Scientist: The target is a WGR domain-containing protein: MSNIGFRPGVPASTEDDFEVLTSYRLKGYRRFFGRLRVVRKTDGKMLYPFEGAEDIGPFATQTEALAAAQIYGERIVEGDLANPEF

The starting antibody Fv, numbered sequentially along each chain, is: VH: QVQLQQSGPRLVRPSQTLSLTCAISGDSVDNAYHLWSWIRQSPSRGLEWLGRTYYVVGWLNDYAVSVKSRITVNPDTSRNQFTLQLNSVTPEDTALYYCAREAVVGGSPSGYFDYWGQGTLVTVSS VL: QSALTQPASVSGSPGQSITISCTGTSSDVGRLRYVSWYQQHPDKAPKVLLYEVSKRPSGVSSRFSGSKSGNTASLTISGLQAEDQADYHCSSRGSGFQTVFGGGTKLTVL

This is the structural model for those sequences.
């Protein structure tokens, strides 16, 4: 349902309408967390991070943390395609 | 060597809950590179993916639309296993049930099921 | 309702090449994202032959190759052998991280 009457959001049409940036960070001994940013390119809305977002992790290795961020980014994209946020 | 060993009852009565367990050796259920799925096979429906569990932002699930209202897939890290619960079964749920490991490819669930359990034929009948 | 359509059966003679098709019939699955192919002998679990349309896991014969064009993916088996007689399944990804399998194809080797 579009946001009628104020500022229209522009929903994405395909996964190509998103920018997904992934990385990781160390937050303790062998405690790696994914870092993630998801932006919808059609209107510039930042879907991740959002207020109250839980940590991606922890994982024992940086490559595991990166993999988790990649999966979670894809899940956010799929969720927004099915039911866009505004 | 990764192995998936299934267990659970083979006969379930209509309206009851089907419960199966998949024990994992050679890998960890919370491994960030893998997702843990249940797939069933019947003559009328062929292979049918049911759902998965995986560890990313805590534990997440994806469920097939056809069973989404009746299915739960849960991990158990202490026993290194994952379970299927399918509620309110009917004879149409009679099938050969498999657990399977799904590899992540390119940062995404890929439908690349590289290890499968031995299969459990579950009959739903009075 | 399978959103991936496969022929019910195909046949070939030893040494020939055969192709099995897998066609996406909805806008969701017709993109053929992450197509995989599985071989299944009687009373055995499926065994992956290909993933990501054409990538072959270690240990899978190069006689198995894959491609896609439009909304149809294809598995080609060259140099057909008696042991290739089996059921073959395709899979693809739908929206919402769904996985969908085709209805399966029975391959008979003469």
């Amino acid at each position: 349902m579009s946001n009628i009457g104020f500022r229209p959001g522009v929903p994405a049409s395909t996964e190509d309408d998103f920018e997904v940036l992934t990385s990781y960070r160390l937050k303790g001994y062998r405690r790696f967390f994914g870092r993630l940013r998801v932006v919808r390119k059609t209107d510039g809305k930042m879907l991740y991070p959002f207020e109250g977002a839980e940590d991606i992790g922890p994982f024992a290795t940086q490559t595991e943390a990166l993999a988790a961020a990649q999966i979670y980014g894809e899940r956010i994209v799929e969720g927004d395609l099915a039911n866009p946020e505004f | 060597q990764v192995q998936l060993q299934q267990s659970g009852p083979r006969l379930v009565r209509p309206s009851q809950t089907l419960s199966l367990t998949c024990a994992i050796s050679g890998d960890s259920v919370d491994n960030a590179y893998h997702l843990w799925s249940w797939i069933r096979q019947s003559p009328s429906r062929g292979l049918e993916w049911l759902g998965r569990t995986y560890y990313v932002v805590g534990w997440l699930n994806d469920y097939a639309v056809s069973v989404k209202s009746r299915i739960t897939v849960n991990p158990d890290t202490s026993r290194n296993q994952f379970t299927l619960q399918l509620n309110s079964v009917t004879p149409e749920d009679t099938a050969l049930y498999y657990c399977a490991r799904e590899a992540v490819v390119g940062g995404s669930p890929s439908g690349y099921f590289d290890y499968w359990g031995q299969g459990t034929l579950v009959t739903v009948s009075s | 309702q399978s959103a991936l359509t496969q022929p019910a059966s195909v046949s070939g003679s030893p040494g020939q090449s055969i192709t099995i098709s897998c066609t996406g019939t909805s806008s969701d699955v017709g993109r053929l994202r992450y197509v995989s192919w599985y071989q299944q002998h009687p009373d055995k679990a499926p065994k992956v032959l290909l993933y990501e349309v054409s990538k072959r896991p270690s240990g899978v014969s190069s006689r198995f190759s894959g491609s896609k064009s439009g909304n149809t993916a294809s598995l080609t088996i060259s140099g057909l052998q008696a042991e290739d007689q089996a059921d073959y399944h395709c899979s693809s990804r739908g929206s919402g991280f769904q996985t969908v399998f085709g209805g399966g194809t029975k391959l008979t080797v003469l």

Colleague: All structures and outcomes here are a model's predictions, plausible but unmeasured.

Scientist: What does methionine in place of light Phe97 do?

Colleague: It is predicted to be tolerated, and the start remains the baseline. Both side chains lie against target Glu74, Arg75 and Glu78, so a ring seems unnecessary.

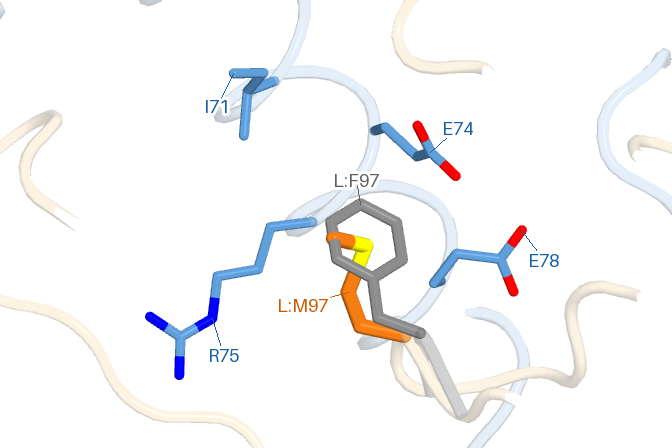
Methionine in place of light Phe97 near target Glu74, Arg75 and Glu78, with the old side chain gray, the new orange and the target blue. Only one of the repeated predictions is pictured each time, with dashes for its possible hydrogen bonds; a bond that most other predictions lack is treated as absent in the text.

Scientist: And histidine in place of light Phe97?

Colleague: That candidate comes out behind in the prediction. It has no reliable pose, but histidine may be too polar for a surface that phenylalanine and methionine both cover.

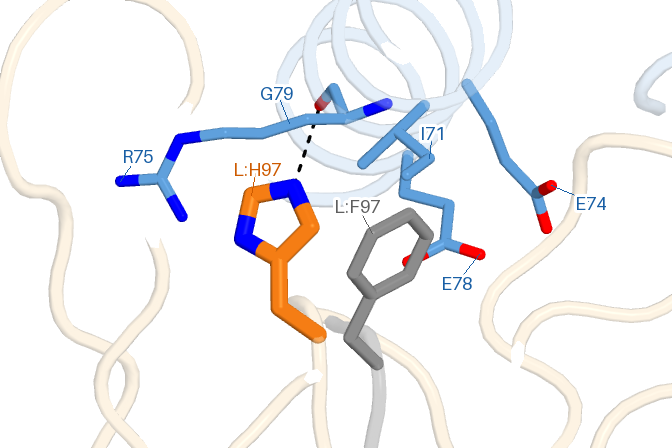
Histidine in place of light Phe97, near target Glu74, Arg75 and Glu78.

Scientist: Serine in place of heavy Tyr33?

Colleague: Far more likely to bind, by the model, and it becomes the baseline. Tyrosine presses against target Thr63, Glu64 and Ala67, hydrogen-bonding to Glu64's backbone. Serine only grazes them, while heavy Ala32 gains a backbone hydrogen bond to target Glu64. Less bulk may let the loop settle, outweighing light Arg33's lost salt bridge to target Glu78.

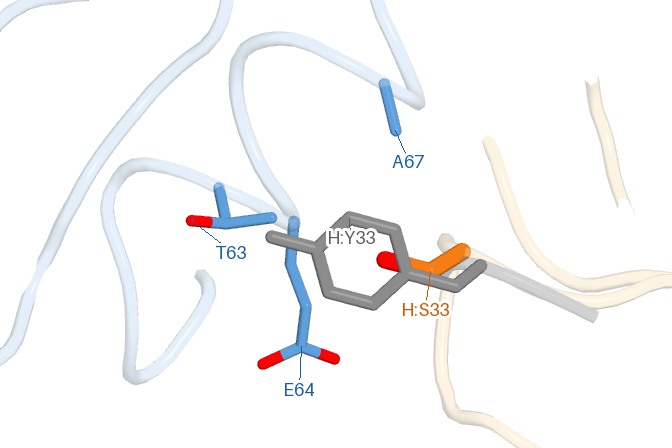
Serine in place of heavy Tyr33, near target Thr63, Glu64 and Ala67.

Scientist: Leucine in place of heavy Ala32, with aspartate in place of heavy Ser33?

Colleague: Far inferior by the score, with no dependable pose. Leucine might crowd alanine's spot against target Phe59 and Glu64, or aspartate might repel that glutamate.

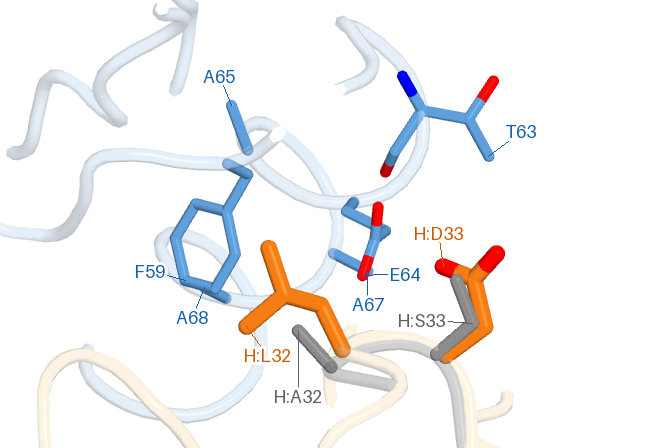
Heavy Leu32 and Asp33 overlaid on the baseline pose, near target Phe59 and Glu64.

Scientist: How does alanine in place of heavy Val56 fare?

Colleague: It comes out level in the prediction, so valine stays. Alanine keeps the contact with target Ala68 and gives up Ile71 and Tyr72, suggesting that valine's extra reach adds little.

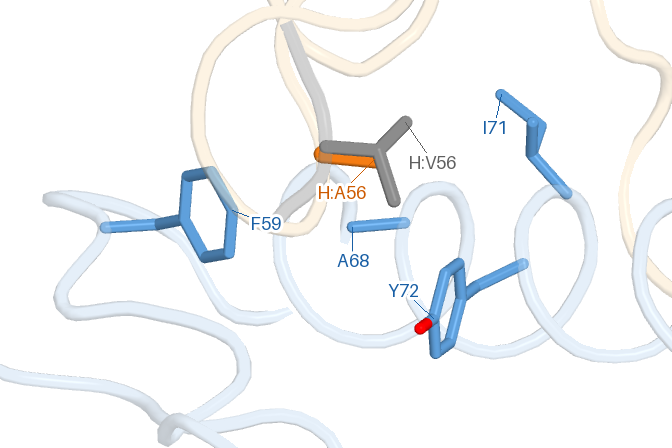
Alanine in place of heavy Val56, near target Ala68, Ile71 and Tyr72.

Scientist: Glycine in place of heavy Leu60?

Colleague: That is predicted to be very damaging. Leucine's packing against target Tyr72 and Arg75 disappears, as do backbone hydrogen bonds from heavy Ala32 and Asn61 to the target. This side chain probably steadies the wider interface.

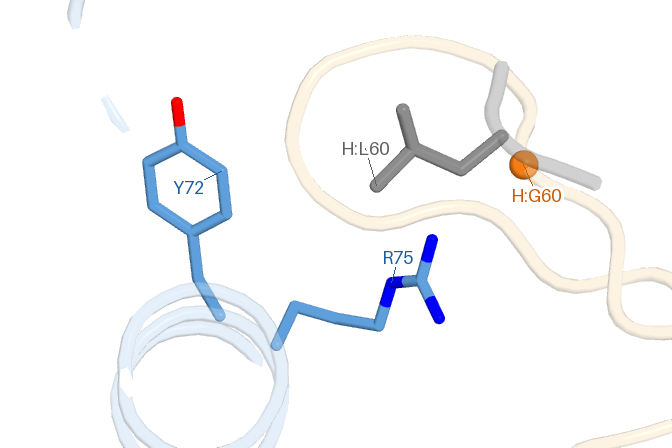
Glycine in place of heavy Leu60, near target Tyr72 and Arg75.

Scientist: What about leucine in place of heavy Ala32, glycine in place of light Arg31 and tyrosine in place of light Phe97?

Colleague: The predicted effect is strongly negative, and the pose is uncertain. Glycine cannot reproduce arginine's salt bridges to target Glu15 and Glu78, but any of the edits could be responsible.

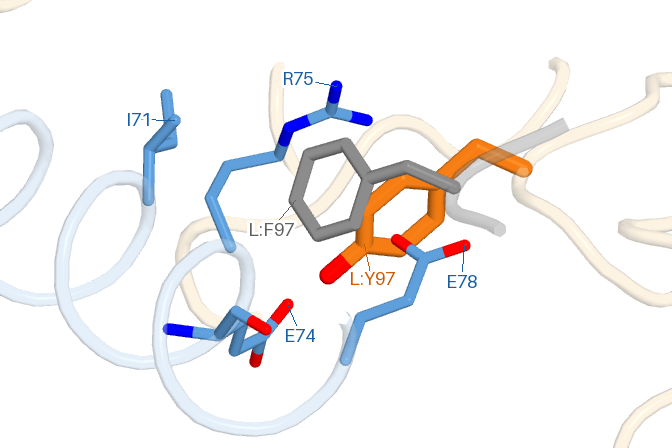
Tyrosine in place of light Phe97, near target Ile71, Glu74, Arg75 and Glu78.

Scientist: Tyrosine in place of heavy Ala32, plus histidine in place of light Arg31?

Colleague: This candidate falls far behind in the prediction. Tyrosine touches target Phe59 but loses Glu64, while histidine, shorter and mostly neutral, loses arginine's salt bridges. Either loss could matter.

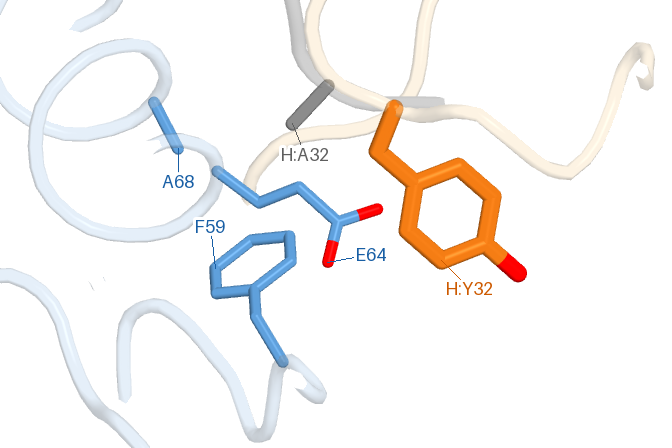
Tyrosine in place of heavy Ala32, near target Phe59 and Glu64.

Scientist: Tryptophan in place of heavy Val56, and serine in place of heavy Gly107?

Colleague: Much less likely to bind, by the model, which cannot place it reliably. Tryptophan may overfill valine's site by target Ala68, Ile71 and Tyr72, or serine may constrain the loop where glycine skims target Gln70.

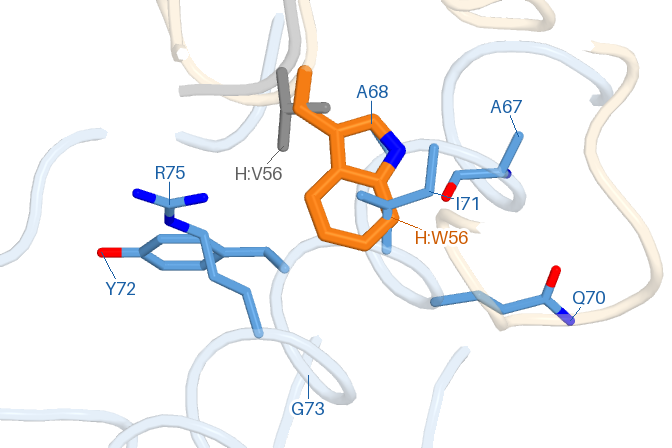
Tryptophan in place of heavy Val56, overlaid on the baseline pose near target Ala68, Ile71 and Tyr72.

Scientist: Take alanine in place of heavy Ser33, phenylalanine in place of heavy Pro109 and methionine in place of light Phe97.

Colleague: Together they are predicted to be advantageous and enter the baseline. Phenylalanine reaches target Glu74, where proline makes no lasting contact, and light Arg33 regains its bridge to target Glu78. Alanine, like serine, hardly meets the target, and methionine keeps the old contacts except target Ile71. The added packing in CDR-H3 may help, though no edit is isolated.

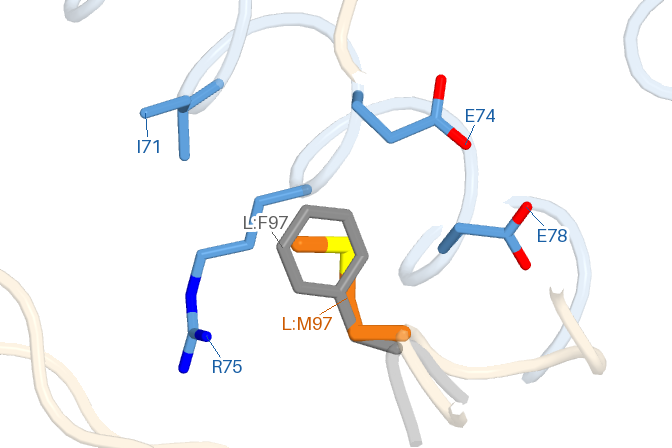
Methionine in place of light Phe97, near target Ile71, Glu74, Arg75 and Glu78.

Scientist: Aspartate in place of heavy Ala32, leucine in place of heavy Val57 and lysine in place of heavy Phe109?

Colleague: By the score, far inferior, and without a trustworthy pose. Aspartate may repel target Glu64, leucine may fit poorly against target Ile56 and Tyr72, and lysine removes the ring lying on target Glu74.

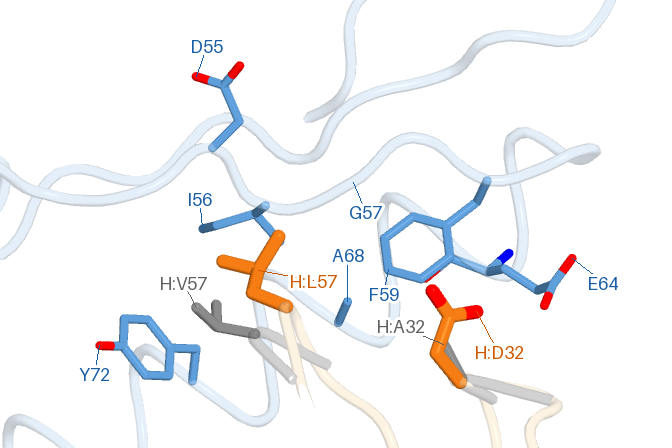
Heavy Asp32 and Leu57 overlaid on the baseline pose, near target Ile56, Glu64 and Tyr72.

Scientist: Isoleucine in place of heavy Leu35, glutamate in place of heavy Leu60 and histidine in place of light Arg33?

Colleague: The predicted effect is negative. Isoleucine still meets target Ile71, and glutamate trades packing on target Tyr72 for a salt bridge to Arg75. Histidine loses bridges to target Glu15, Glu74 and Glu78. The gains, including some elsewhere, apparently fail to compensate.

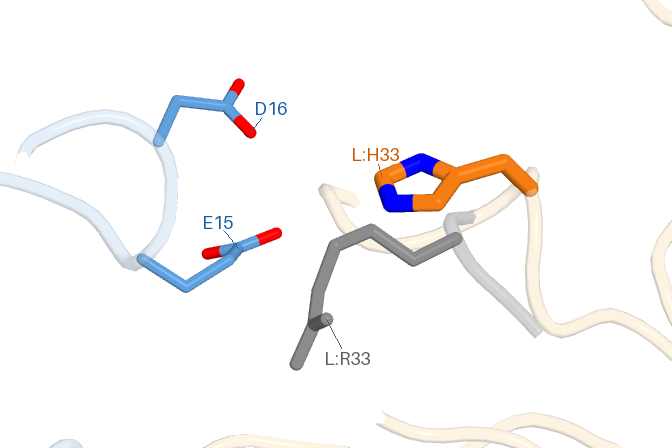
Histidine in place of light Arg33 near target Glu15 and Asp16, with the old binder overlaid on the new pose.

Scientist: What happens with glycine in place of heavy Tyr54?

Colleague: The model makes binding much less likely. Tyrosine rests on target Ile71 and hydrogen-bonds to Arg75. Glycine does neither, which probably explains the drop.

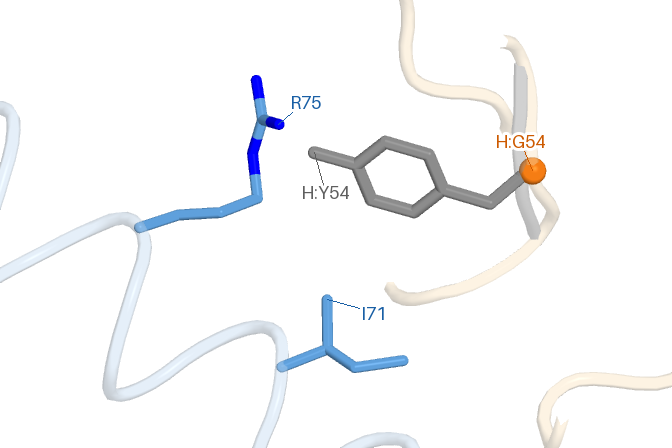
Glycine in place of heavy Tyr54, near target Ile71 and Arg75.

Scientist: Phenylalanine in place of heavy Leu35, with histidine in place of light Arg31?

Colleague: Far behind in the prediction. Phenylalanine keeps target Ile71, but light positions 31 and 33 both lose their bridges to target Glu15, and heavy Ala32 loses its hydrogen bond. New bonds to target Glu74 and Asp16 suggest a shifted fit.

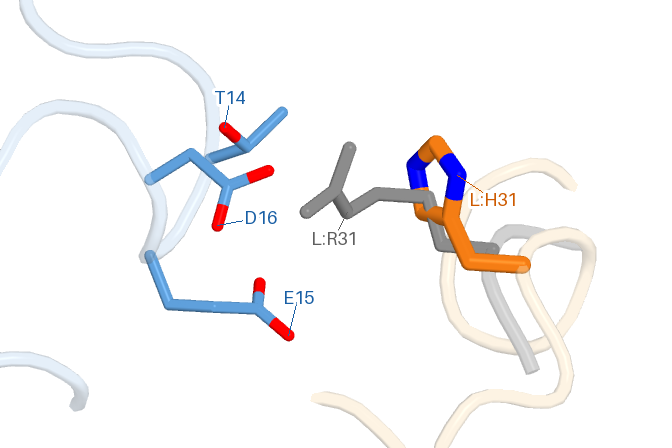
Histidine in place of light Arg31, near target Thr14, Glu15 and Asp16.

Scientist: Asparagine in place of heavy Ala32, tyrosine in place of heavy Leu60 and asparagine in place of heavy Gly107?

Colleague: That combination is predicted to be highly damaging. Heavy Asn32 lacks alanine's backbone bond to target Glu64, and heavy Tyr60 keeps target Arg75 but loses Tyr72. Heavy Asn107 preserves the backbone bond to target Gln70, making it a weaker suspect.

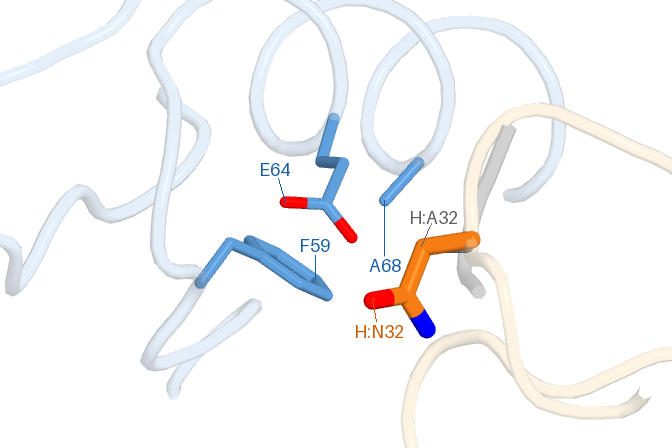
Asparagine in place of heavy Ala32, near target Phe59 and Glu64.

Scientist: Tyrosine in place of heavy Gly111, and lysine in place of light Arg93?

Colleague: This candidate is superior by the score and becomes the baseline. Neither old residue holds a steady contact. Tyrosine now covers target Ile71 and Glu74 and hydrogen-bonds to the latter, which lysine also reaches with a salt bridge. A hydroxyl and a positive charge both suit a carboxylate, so either edit may contribute.

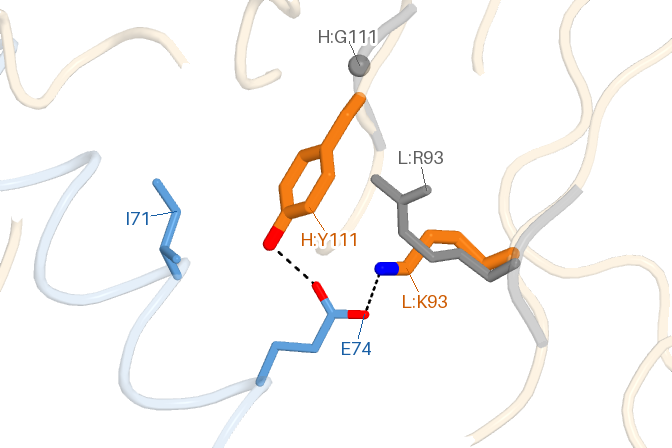
Tyrosine in place of heavy Gly111 and lysine in place of light Arg93, near target Ile71 and Glu74.

Scientist: Histidine in place of light Arg33, on its own?

Colleague: The predicted effect is neutral, and arginine stays. Its packing and salt bridge with target Glu15 vanish, so they seem dispensable here, perhaps because light Arg31 also pairs with that glutamate.

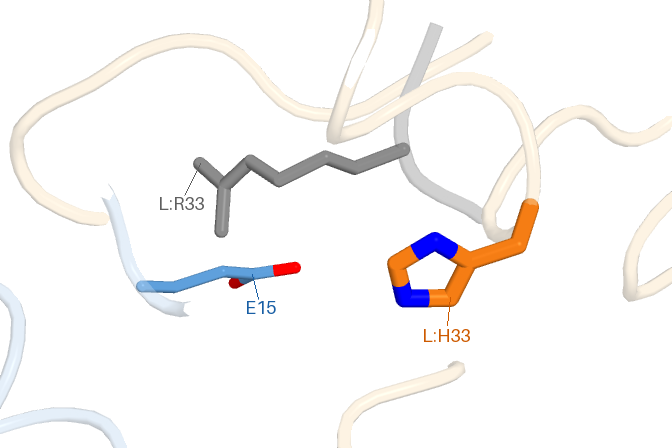
Histidine in place of light Arg33 near target Glu15, with the old binder overlaid on the new pose.

Scientist: Lysine in place of heavy Ala32, with tyrosine in place of light Gly96?

Colleague: It comes out far behind in the prediction. Lysine retains alanine's contacts, though heavy Asn31 loses target Glu64. Tyrosine forfeits the backbone hydrogen bond to target Glu78, which may need glycine's flexibility. The two effects cannot be separated.

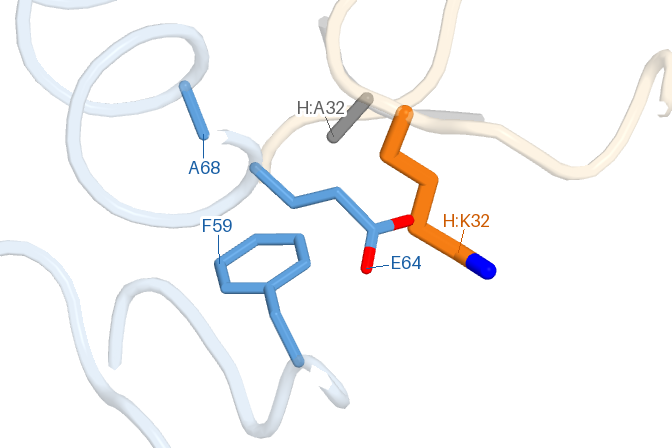
Lysine in place of heavy Ala32, near target Phe59 and Glu64.

Scientist: Which candidate is best overall?

Colleague: The one carrying heavy Ala33, Phe109 and Tyr111 with light Lys93 and Met97. It is far more likely to bind than the start, by the model, and its predicted interface is confident: VH: QVQLQQSGPRLVRPSQTLSLTCAISGDSVDNAAHLWSWIRQSPSRGLEWLGRTYYVVGWLNDYAVSVKSRITVNPDTSRNQFTLQLNSVTPEDTALYYCAREAVVGGSFSYYFDYWGQGTLVTVSS VL: QSALTQPASVSGSPGQSITISCTGTSSDVGRLRYVSWYQQHPDKAPKVLLYEVSKRPSGVSSRFSGSKSGNTASLTISGLQAEDQADYHCSSKGSGMQTVFGGGTKLTVL

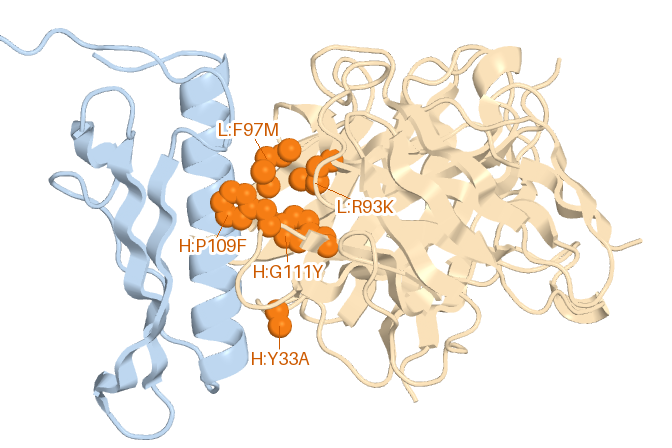
The final complex, with the target pale blue, the binder pale orange and side chains differing from the start as orange spheres.

Scientist: So what does this target want from a binder?

Colleague: The predictions favor covering its helix around Ile71 and Arg75, with aromatic Tyr54 and hydrophobic Leu60 on the heavy chain. They favor a small residue at heavy 33, and phenylalanine or methionine at light 97. Around target Glu74 they favor rings at heavy 109 and 111 and lysine at light 93, though that evidence comes from combined edits.

They also lean toward keeping heavy Ala32 small, light Arg31 positive beside the target's acidic loop, and light Gly96 flexible. Every candidate replacing one of these falls far behind, always with other edits present. The clearest things to avoid are glycine at heavy 54 or 60, tyrosine at heavy 33 and histidine at light 97.